Picture an arginine on a helix, its long, positively charged side chain close to a glutamate and a tyrosine. It lies at the heart of our site on the excreted virulence factor EspC from Kribbella, and the binder facing it is a nanobody.

Here is the target: MTEASQPTGDLDVEAVIQELTEIGKAGKYLDGGPGEARARELGGQLDTHGGVQGMRAALAQVASRLPDPGAARELEYAWDGIGSWLG

And here is the starting nanobody: EVQLLESGGGEVQPGGSLRLSCAASGFTFSRRPMSWYRQAPGKQREWVSTISGKGNTAYAESVKGRFTISRDNAKNTLYLQMSSLRAEDTAVYYCATEENPALSFEDPDALDYWGQGTLVTVKP

Structure prediction before any mutation:
Amino acid sequence: MTEASQPTGDLDVEAVIQELTEIGKAGKYLDGGPGEARARELGGQLDTHGGVQGMRAALAQVASRLPDPGAARELEYAWDGIGSWLG
Amino acid sequence: EVQLLESGGGEVQPGGSLRLSCAASGFTFSRRPMSWYRQAPGKQREWVSTISGKGNTAYAESVKGRFTISRDNAKNTLYLQMSSLRAEDTAVYYCATEENPALSFEDPDALDYWGQGTLVTVKP
């Protein structure tokens, strides 16, 4: 019996945090377009991976890397309605 | 400076209705989730309901189907429509909001700003 390999489908949370950070540095969380859409998609990936607690942990990491503390509030708002997140 | 001011409390018969209001100032109301809490005499504060800036809601099980949270972002005002009131709903009702994102709205220690409260008394 050969060992079946595990699918490599676990979320790379650090890569998600870094991509969110780049969207935030570009000021695009609430652009009404591709930045907002991508921020929400990544929030959905975090929700699937770790629920609302995973999203909270990721937001805190993103906030610590952004030069403008107001950007983290924008991400909170962009994620409204994902899973049980209320922003 | 964040300020929250509740109104609309009073005495009501069992089965009655009241609408509470919370006037907000000092922050961008439309982008901040807002919560109602209540505190009955001799009890700890109890989460009632939360509404997001976009209008998504959550309710404590004890009030589902009887209470409706809403907001008017143009008037910077939060509402709680209470119906089918019972003696156990007697409490001081507070509106509250958080300073920092990523905090849990169901934990009163996570909320940084509170109004002074409005009393709701459901008569025996």
């Amino acid at each position: 019996m050969t060992e079946a390999s595990q699918p490599t489908g676990d979320l790379d949370v650090e890569a998600v945090i870094q991509e969110l950070t780049e969207i935030g540095k570009a000021g695009k969380y609430l652009d009404g377009g591709p930045g907002e859409a991508r921020a929400r998609e990544l929030g959905g990936q975090l929700d699937t991976h770790g629920g609302v607690q995973g999203m909270r942990a990721a937001l805190a990491q993103v906030a610590s890397r952004l030069p403008d503390p107001g950007a983290a509030r924008e991400l909170e708002y962009a994620w409204d309605g994902i899973g049980s997140w209320l922003g | 400076e964040v300020q929250l001011l509740e109104s609309g409390g009073g005495e009501v018969q069992p089965g009655g209705s009241l609408r509470l209001s919370c006037a907000a100032s000092g922050f961008t109301f439309s982008r901040r989730p807002m919560s109602w809490y209540r505190q009955a005499p001799g009890k700890q504060r109890e989460w009632v309901s939360t509404i997001s800036g976009k209008g998504n809601t959550a309710y404590a099980e004890s009030v589902k189907g009887r209470f409706t949270i809403s907001r008017d972002n143009a008037k910077n005002t939060l509402y709680l429509q209470m119906s089918s009131l019972r003696a156990e709903d007697t409490a001081v009702y507070y509106c509250a909001t958080e300073e920092n994102p990523a905090l849990s709205f169901e934990d009163p220690d996570a909320l940084d700003y509170w109004g002074q409260g409005t009393l709701v008394t459901v008569k025996p």

Every structure and binding outcome here comes from computation, and none has been measured. Residues are numbered sequentially along each chain, without an antibody scheme.

That arginine is the target's Arg73, and its neighbours are Glu76 and Tyr77. The nanobody's CDR1 loop rests on Arg73 and Tyr77, CDR2 meets Asp80, Leu86 and Gly87, and CDR3 reaches across Glu76 toward Arg56 and Leu59. We compare each mutant with the working design, meaning the best so far.

## Position 53

In the presence of glycine 53 to proline, in CDR2, predicted binding appears unaffected. The glycine makes a backbone hydrogen bond with the target's Gly87. Proline loses that bond but leans on the target's Tyr77, while the binder's Lys54 gains a backbone hydrogen bond to the target's Asp80. These changes may roughly cancel. We keep glycine.

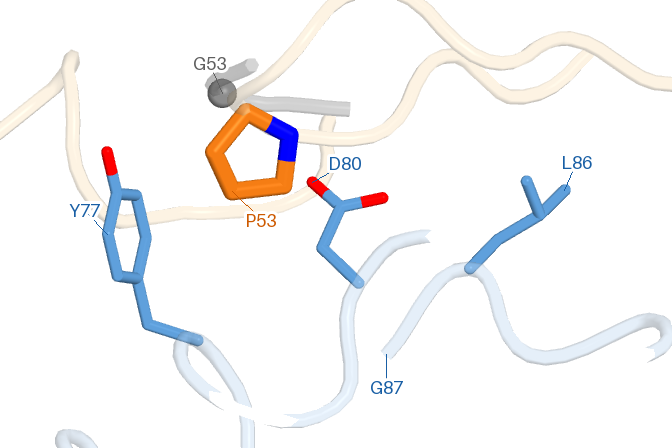
Glycine 53 to proline, with the old side chain gray, the new one orange, and target residues Tyr77, Asp80, Leu86 and Gly87 blue. Each close-up shows one of several predicted models, with close polar atoms joined by dashes; the discussion ignores those that don't recur across predictions.

## Positions 31 and 52

Arginine 31 to threonine in CDR1, together with serine 52 to phenylalanine in CDR2, is expected to lower affinity sharply. Arg31 normally lies against the target's Tyr77, and Ser52 hydrogen-bonds to the target's Asp80 beside Leu86 and Gly87. A bulky phenyl ring cannot supply that bond. But the mutant has no reliable placement on the target, and we cannot divide the blame.

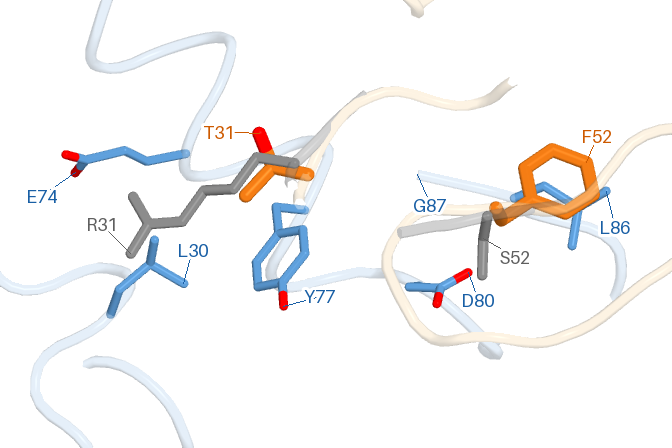
Arginine 31 to threonine and serine 52 to phenylalanine, laid onto the earlier pose near target Tyr77, Asp80, Leu86 and Gly87.

## Position 100

The asparagine 100 to glutamine mutant is modelled as about equivalent to the working design. Either amide only grazes the target's Arg73, so this CDR3 side chain probably contributes little. The binder's Ala102 loses contact with the target's Leu59 at no evident cost. Asparagine stays.

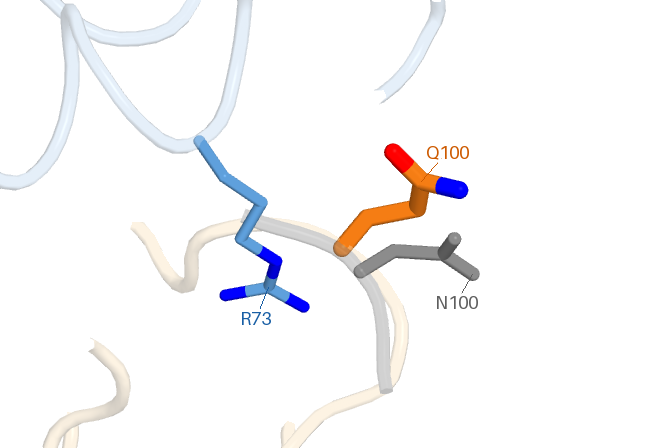
Asparagine 100 to glutamine, beside target Arg73.

## Position 53 again

The predicted effect of glycine 53 to alanine is weaker binding. Alanine keeps the backbone hydrogen bond to the target's Gly87 and adds contact with its Tyr77, so the contacts don't explain the loss. Since proline is tolerated, we can't simply say that only glycine fits.

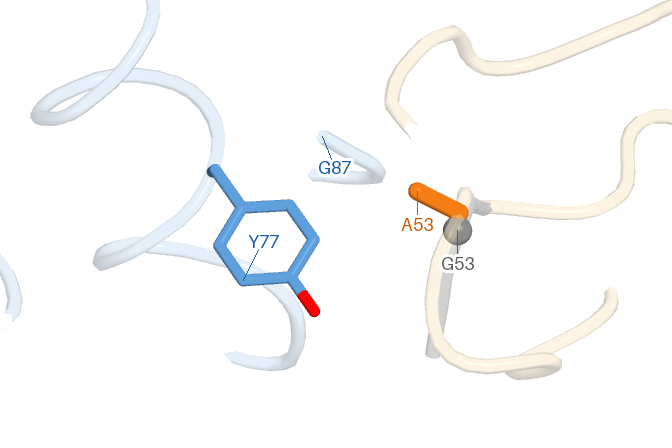
Glycine 53 to alanine, with target Tyr77 and Gly87.

## Position 31

Changing arginine 31 to asparagine is predicted to leave us a weaker binder. Arginine's long side chain lies against the target's Tyr77, which asparagine scarcely reaches. Elsewhere, the binder's Arg32 loses its packing on the target's Arg73, Glu98 loses its salt bridge to the same residue, and Pro101 leaves the target's Leu59. Arg31 may help seat the neighbouring loops.

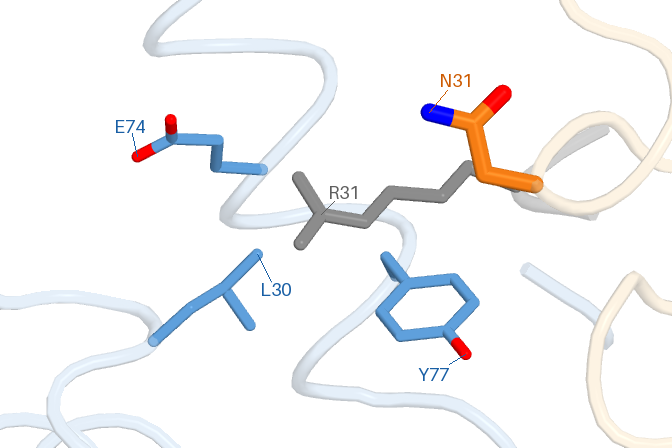
Arginine 31 to asparagine, near target Leu30, Glu74 and Tyr77.

## Position 31 again

With arginine 31 to valine, computed binding appears greatly diminished. There is no trustworthy pose from which to read new contacts. Still, a short polar residue and a short greasy one have now both fallen short, suggesting that arginine's reach toward the target's Tyr77, or its charge, matters.

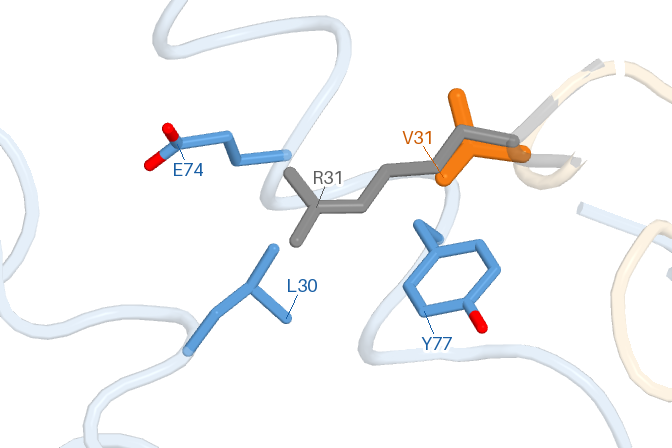
Arginine 31 to valine, laid onto the earlier pose near target Leu30, Glu74 and Tyr77.

## Positions 98 and 101

Glutamate 98 to arginine plus proline 101 to valine, both in CDR3, is expected to raise affinity. Glu98 forms a salt bridge with the target's Arg73 but sits near its negative Glu76. Arginine reverses the bargain, pairing with Glu76 while approaching the target's positive Arg56. Valine covers the same target patch as proline: Leu59, Ala72, Arg73 and Glu76. The charge reversal is a tempting explanation, but this mutant isolates neither mutation. Both enter the working design.

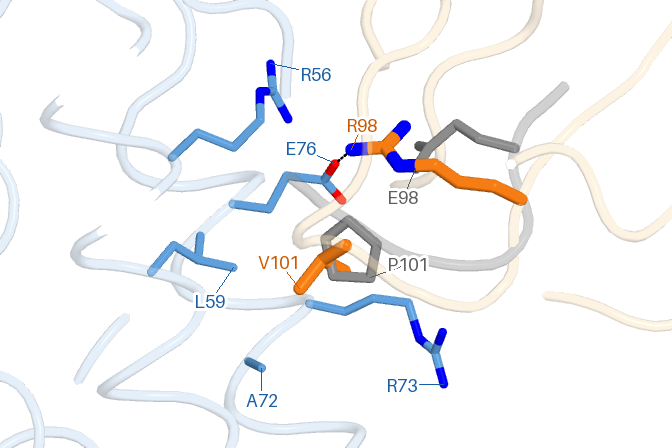
Glutamate 98 to arginine and proline 101 to valine, with target Arg56, Leu59, Ala72, Arg73 and Glu76.

## Position 32

The arginine 32 to tyrosine mutant behaves, in the prediction, as an improved binder. Arg32 holds a positive charge in CDR1 close to the target's Arg73. Tyrosine lays a neutral ring against that arginine, plausibly replacing repulsion with useful packing. The binder also gives up several contacts with the target's Gly87, while its Gly53 and Lys54 gain backbone hydrogen bonds to the target's Asp80, and its Arg98 gains one to Arg73. We carry Tyr32 forward.

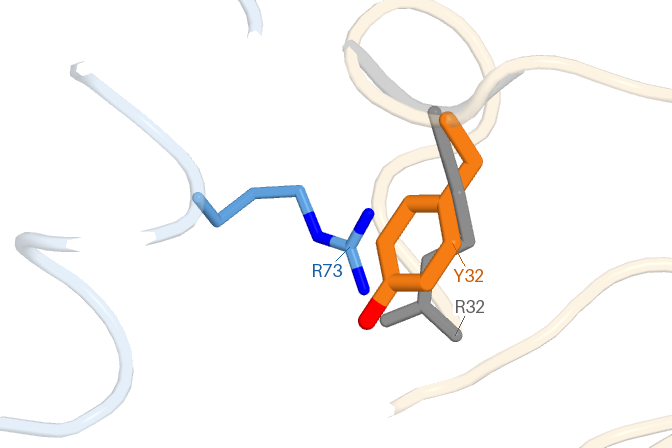
Arginine 32 to tyrosine, beside target Arg73.

## Positions 99 and 101

The expected effect of glutamate 99 to asparagine with valine 101 to leucine is that binding gets weaker. Glu99 has a backbone hydrogen bond to the target's Arg73, whereas asparagine finds no lasting partner. Leucine, though larger than valine, loses the target's Leu59 and Arg73 and only brushes Ala72 and Glu76. Either mutation could be unsettling this stretch of CDR3.

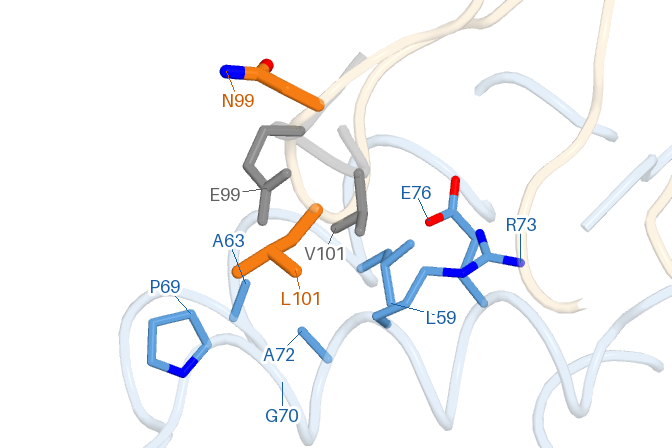
Glutamate 99 to asparagine and valine 101 to leucine, near target Leu59, Ala72, Arg73 and Glu76.

## Positions 32 and 103

Changing tyrosine 32 to aspartate and leucine 103 to tyrosine leaves a far weaker predicted binder. Yet Asp32 forms a salt bridge with the target's Arg73, and Tyr103 makes a backbone hydrogen bond to the target's Arg56, which leucine only skims. Against that, the Tyr32 ring is gone, the binder's Arg98 loses its backbone bond to Arg73, and its Pro33 leaves the target's Glu76. Those losses may dominate, though we can't single out either mutation.

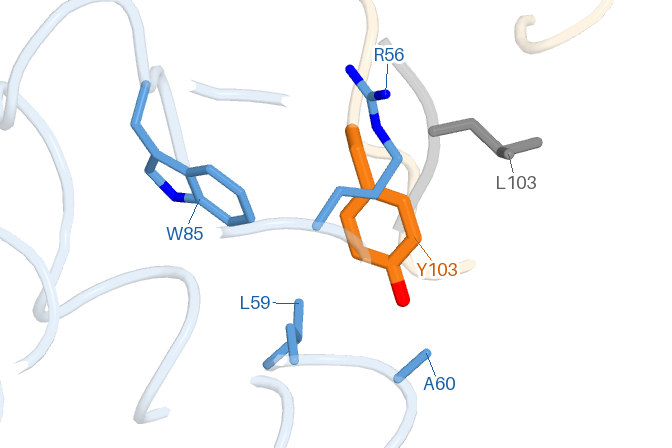
Leucine 103 to tyrosine, with the old binder laid onto the new pose near target Arg56, Leu59, Ala60 and Trp85.

## Position 103

In the presence of leucine 103 to glycine, modelled binding appears diminished. Both residues make only glancing contact with the target's Arg56. The differences lie farther away, including the loss of CDR2's backbone hydrogen bonds to the target's Asp80. Perhaps glycine loosens CDR3 and alters how the whole nanobody sits.

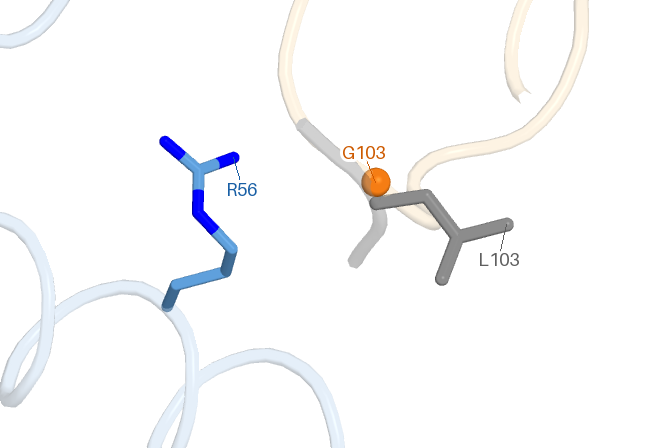
Leucine 103 to glycine, beside target Arg56.

## Position 98

Arginine 98 to histidine in the binder is expected to lower affinity. Histidine is shorter and mostly neutral, and the salt bridge with the target's Glu76 dwindles to a faint touch. Backbone bonds to the target's Arg73 and Asp80 rearrange or disappear too. This single mutation suggests that reaching Glu76 is worth the price of sitting near two target arginines.

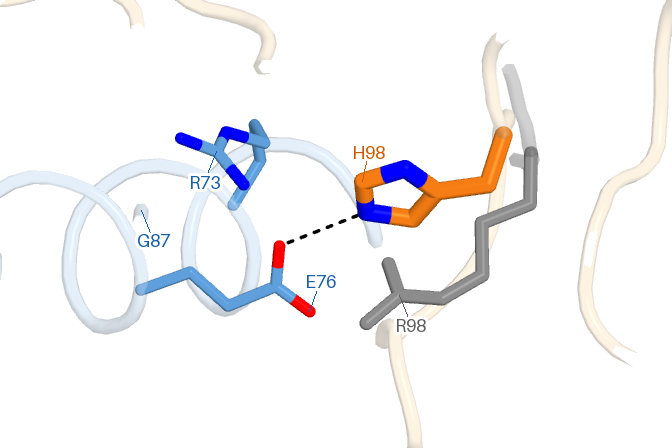
Arginine 98 to histidine, with target Arg73, Glu76 and Gly87.

## Position 101

The valine 101 to alanine mutant is computed to bind about as well as the working design. Alanine gives up the target's Leu59 and Arg73, keeps Ala72 and Glu76, and adds a backbone hydrogen bond to Arg56. That bond may offset the smaller contact surface. We stay with valine.

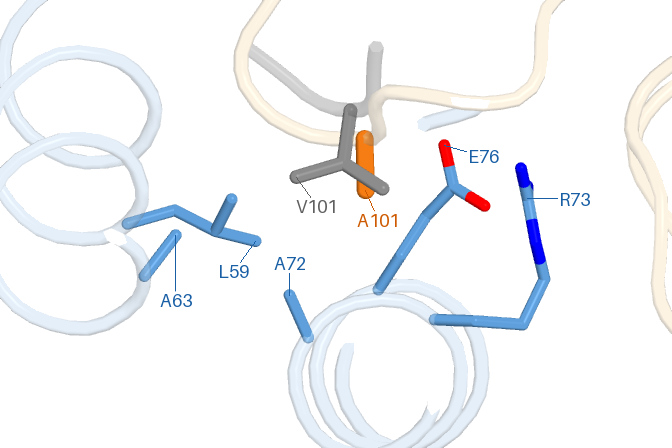
Valine 101 to alanine, near target Leu59, Ala72, Arg73 and Glu76.

## Position 50

The predicted effect of threonine 50 to phenylalanine, in CDR2, is much weaker binding. Threonine rests on the target's Leu86, and phenylalanine touches both Leu86 and Gly87. Other contacts appear too, although the binder's Gly53 loses its backbone bond to the target's Asp80. The ring may crowd this corner, but the contacts alone don't account for so large a drop.

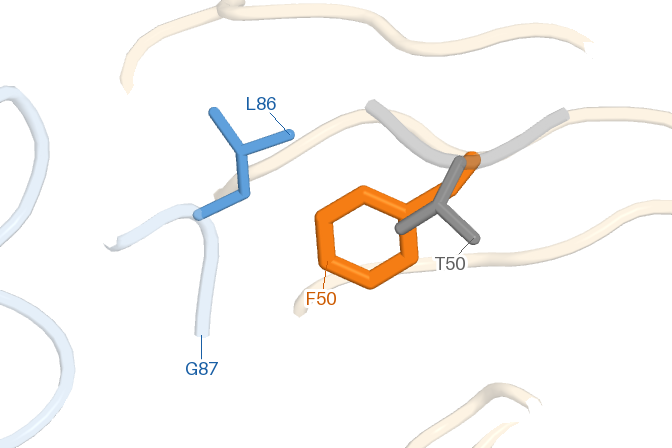
Threonine 50 to phenylalanine, with target Leu86 and Gly87.

## Position 105

Changing phenylalanine 105 to leucine is predicted to give a stronger binder. The ring sits against the target's Gly87, which leucine hardly meets. The gains come elsewhere in the binder: Glu99 forms a salt bridge with the target's Arg73, Val101 makes a backbone hydrogen bond to the target's Arg56, and Pro33 regains contact with Gly87. A smaller side chain may let CDR3 settle more comfortably. Leu105 joins the working design.

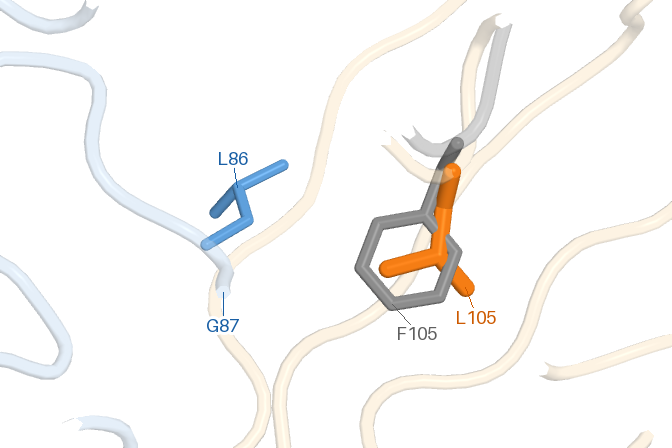
Phenylalanine 105 to leucine, with target Leu86 and Gly87.

## Position 104

With serine 104 to arginine, in CDR3, predicted binding appears unchanged. Serine just brushes the target's Arg56, while arginine lies against it. Any benefit from that contact may be spent on bringing two positive side chains together. We retain serine.

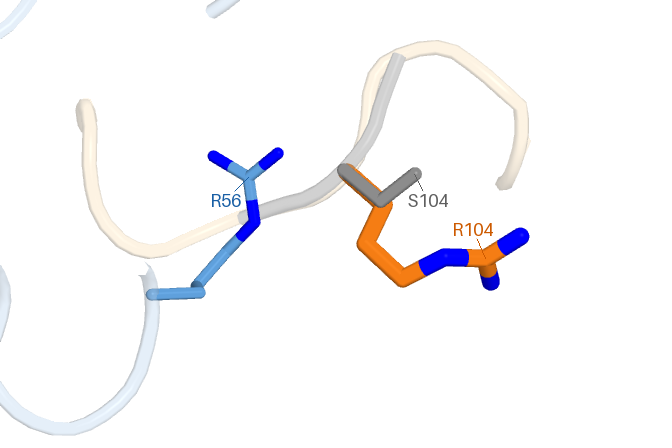
Serine 104 to arginine, beside target Arg56.

## Position 98 again

Arginine 98 to asparagine is expected to lower affinity greatly. The salt bridge with the target's Glu76 vanishes, asparagine holds no consistent contact, and the nanobody shifts on the target. CDR1 also loses some packing against the target's Arg73 and Glu76. Together with the histidine mutant, this points to a need for length and positive charge here.

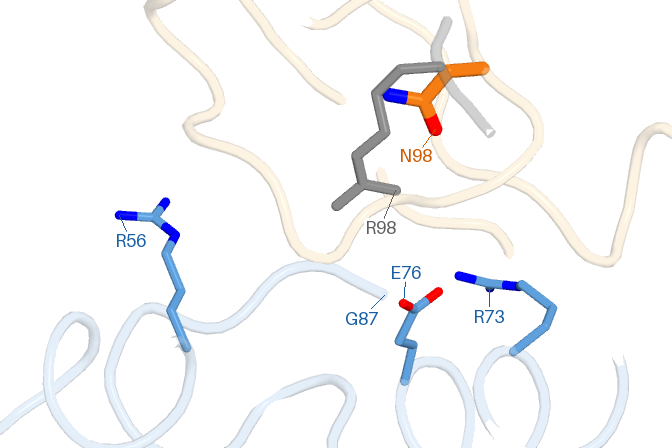
Arginine 98 to asparagine, with target Arg56, Arg73, Glu76 and Gly87.

## What this target wants

The best design overall carries arginine 32 to tyrosine, glutamate 98 to arginine, proline 101 to valine and phenylalanine 105 to leucine. It is predicted to bind far better than the start, with a confidently modelled interface.

Here is its sequence: EVQLLESGGGEVQPGGSLRLSCAASGFTFSRYPMSWYRQAPGKQREWVSTISGKGNTAYAESVKGRFTISRDNAKNTLYLQMSSLRAEDTAVYYCATRENVALSLEDPDALDYWGQGTLVTVKP

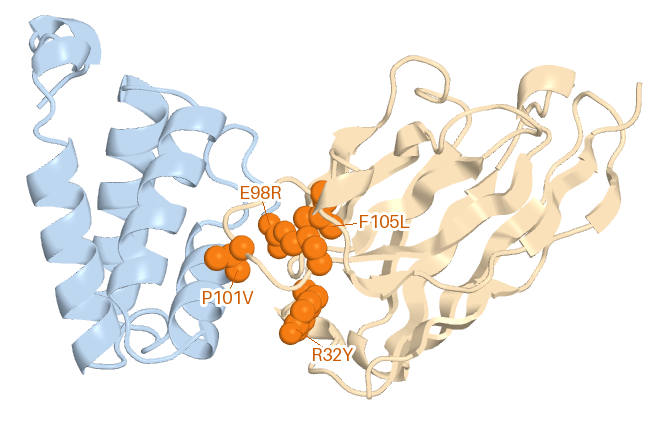
The whole final complex, with the target pale blue, the binder pale orange and the side chains that differ from the start as orange spheres.

So what do the predictions favor? Along the target's central helix, they favor long, positive side chains at binder positions 31 and 98, one lying on the target's Tyr77 and the other pairing with its Glu76. The target's Arg73 is best met by a neutral aromatic ring at binder position 32, with the binder's Glu99 supplying the opposite charge. Binder position 101 suits a compact nonpolar residue, valine or alanine.

In CDR2, the favored design keeps Ser52, Gly53, Lys54 and Asn56 hydrogen-bonded to the target's Asp80. Near the target's Leu86 and Gly87, modest size is preferred, with threonine at binder position 50 and leucine at 105. The predictions argue against phenylalanine at either position, against shortening the binder's Arg31 or Arg98, and against alanine at 53 or glycine at 103. They also caution us against chasing extra contacts, because a mutant can touch more of this target and still be a weaker predicted binder.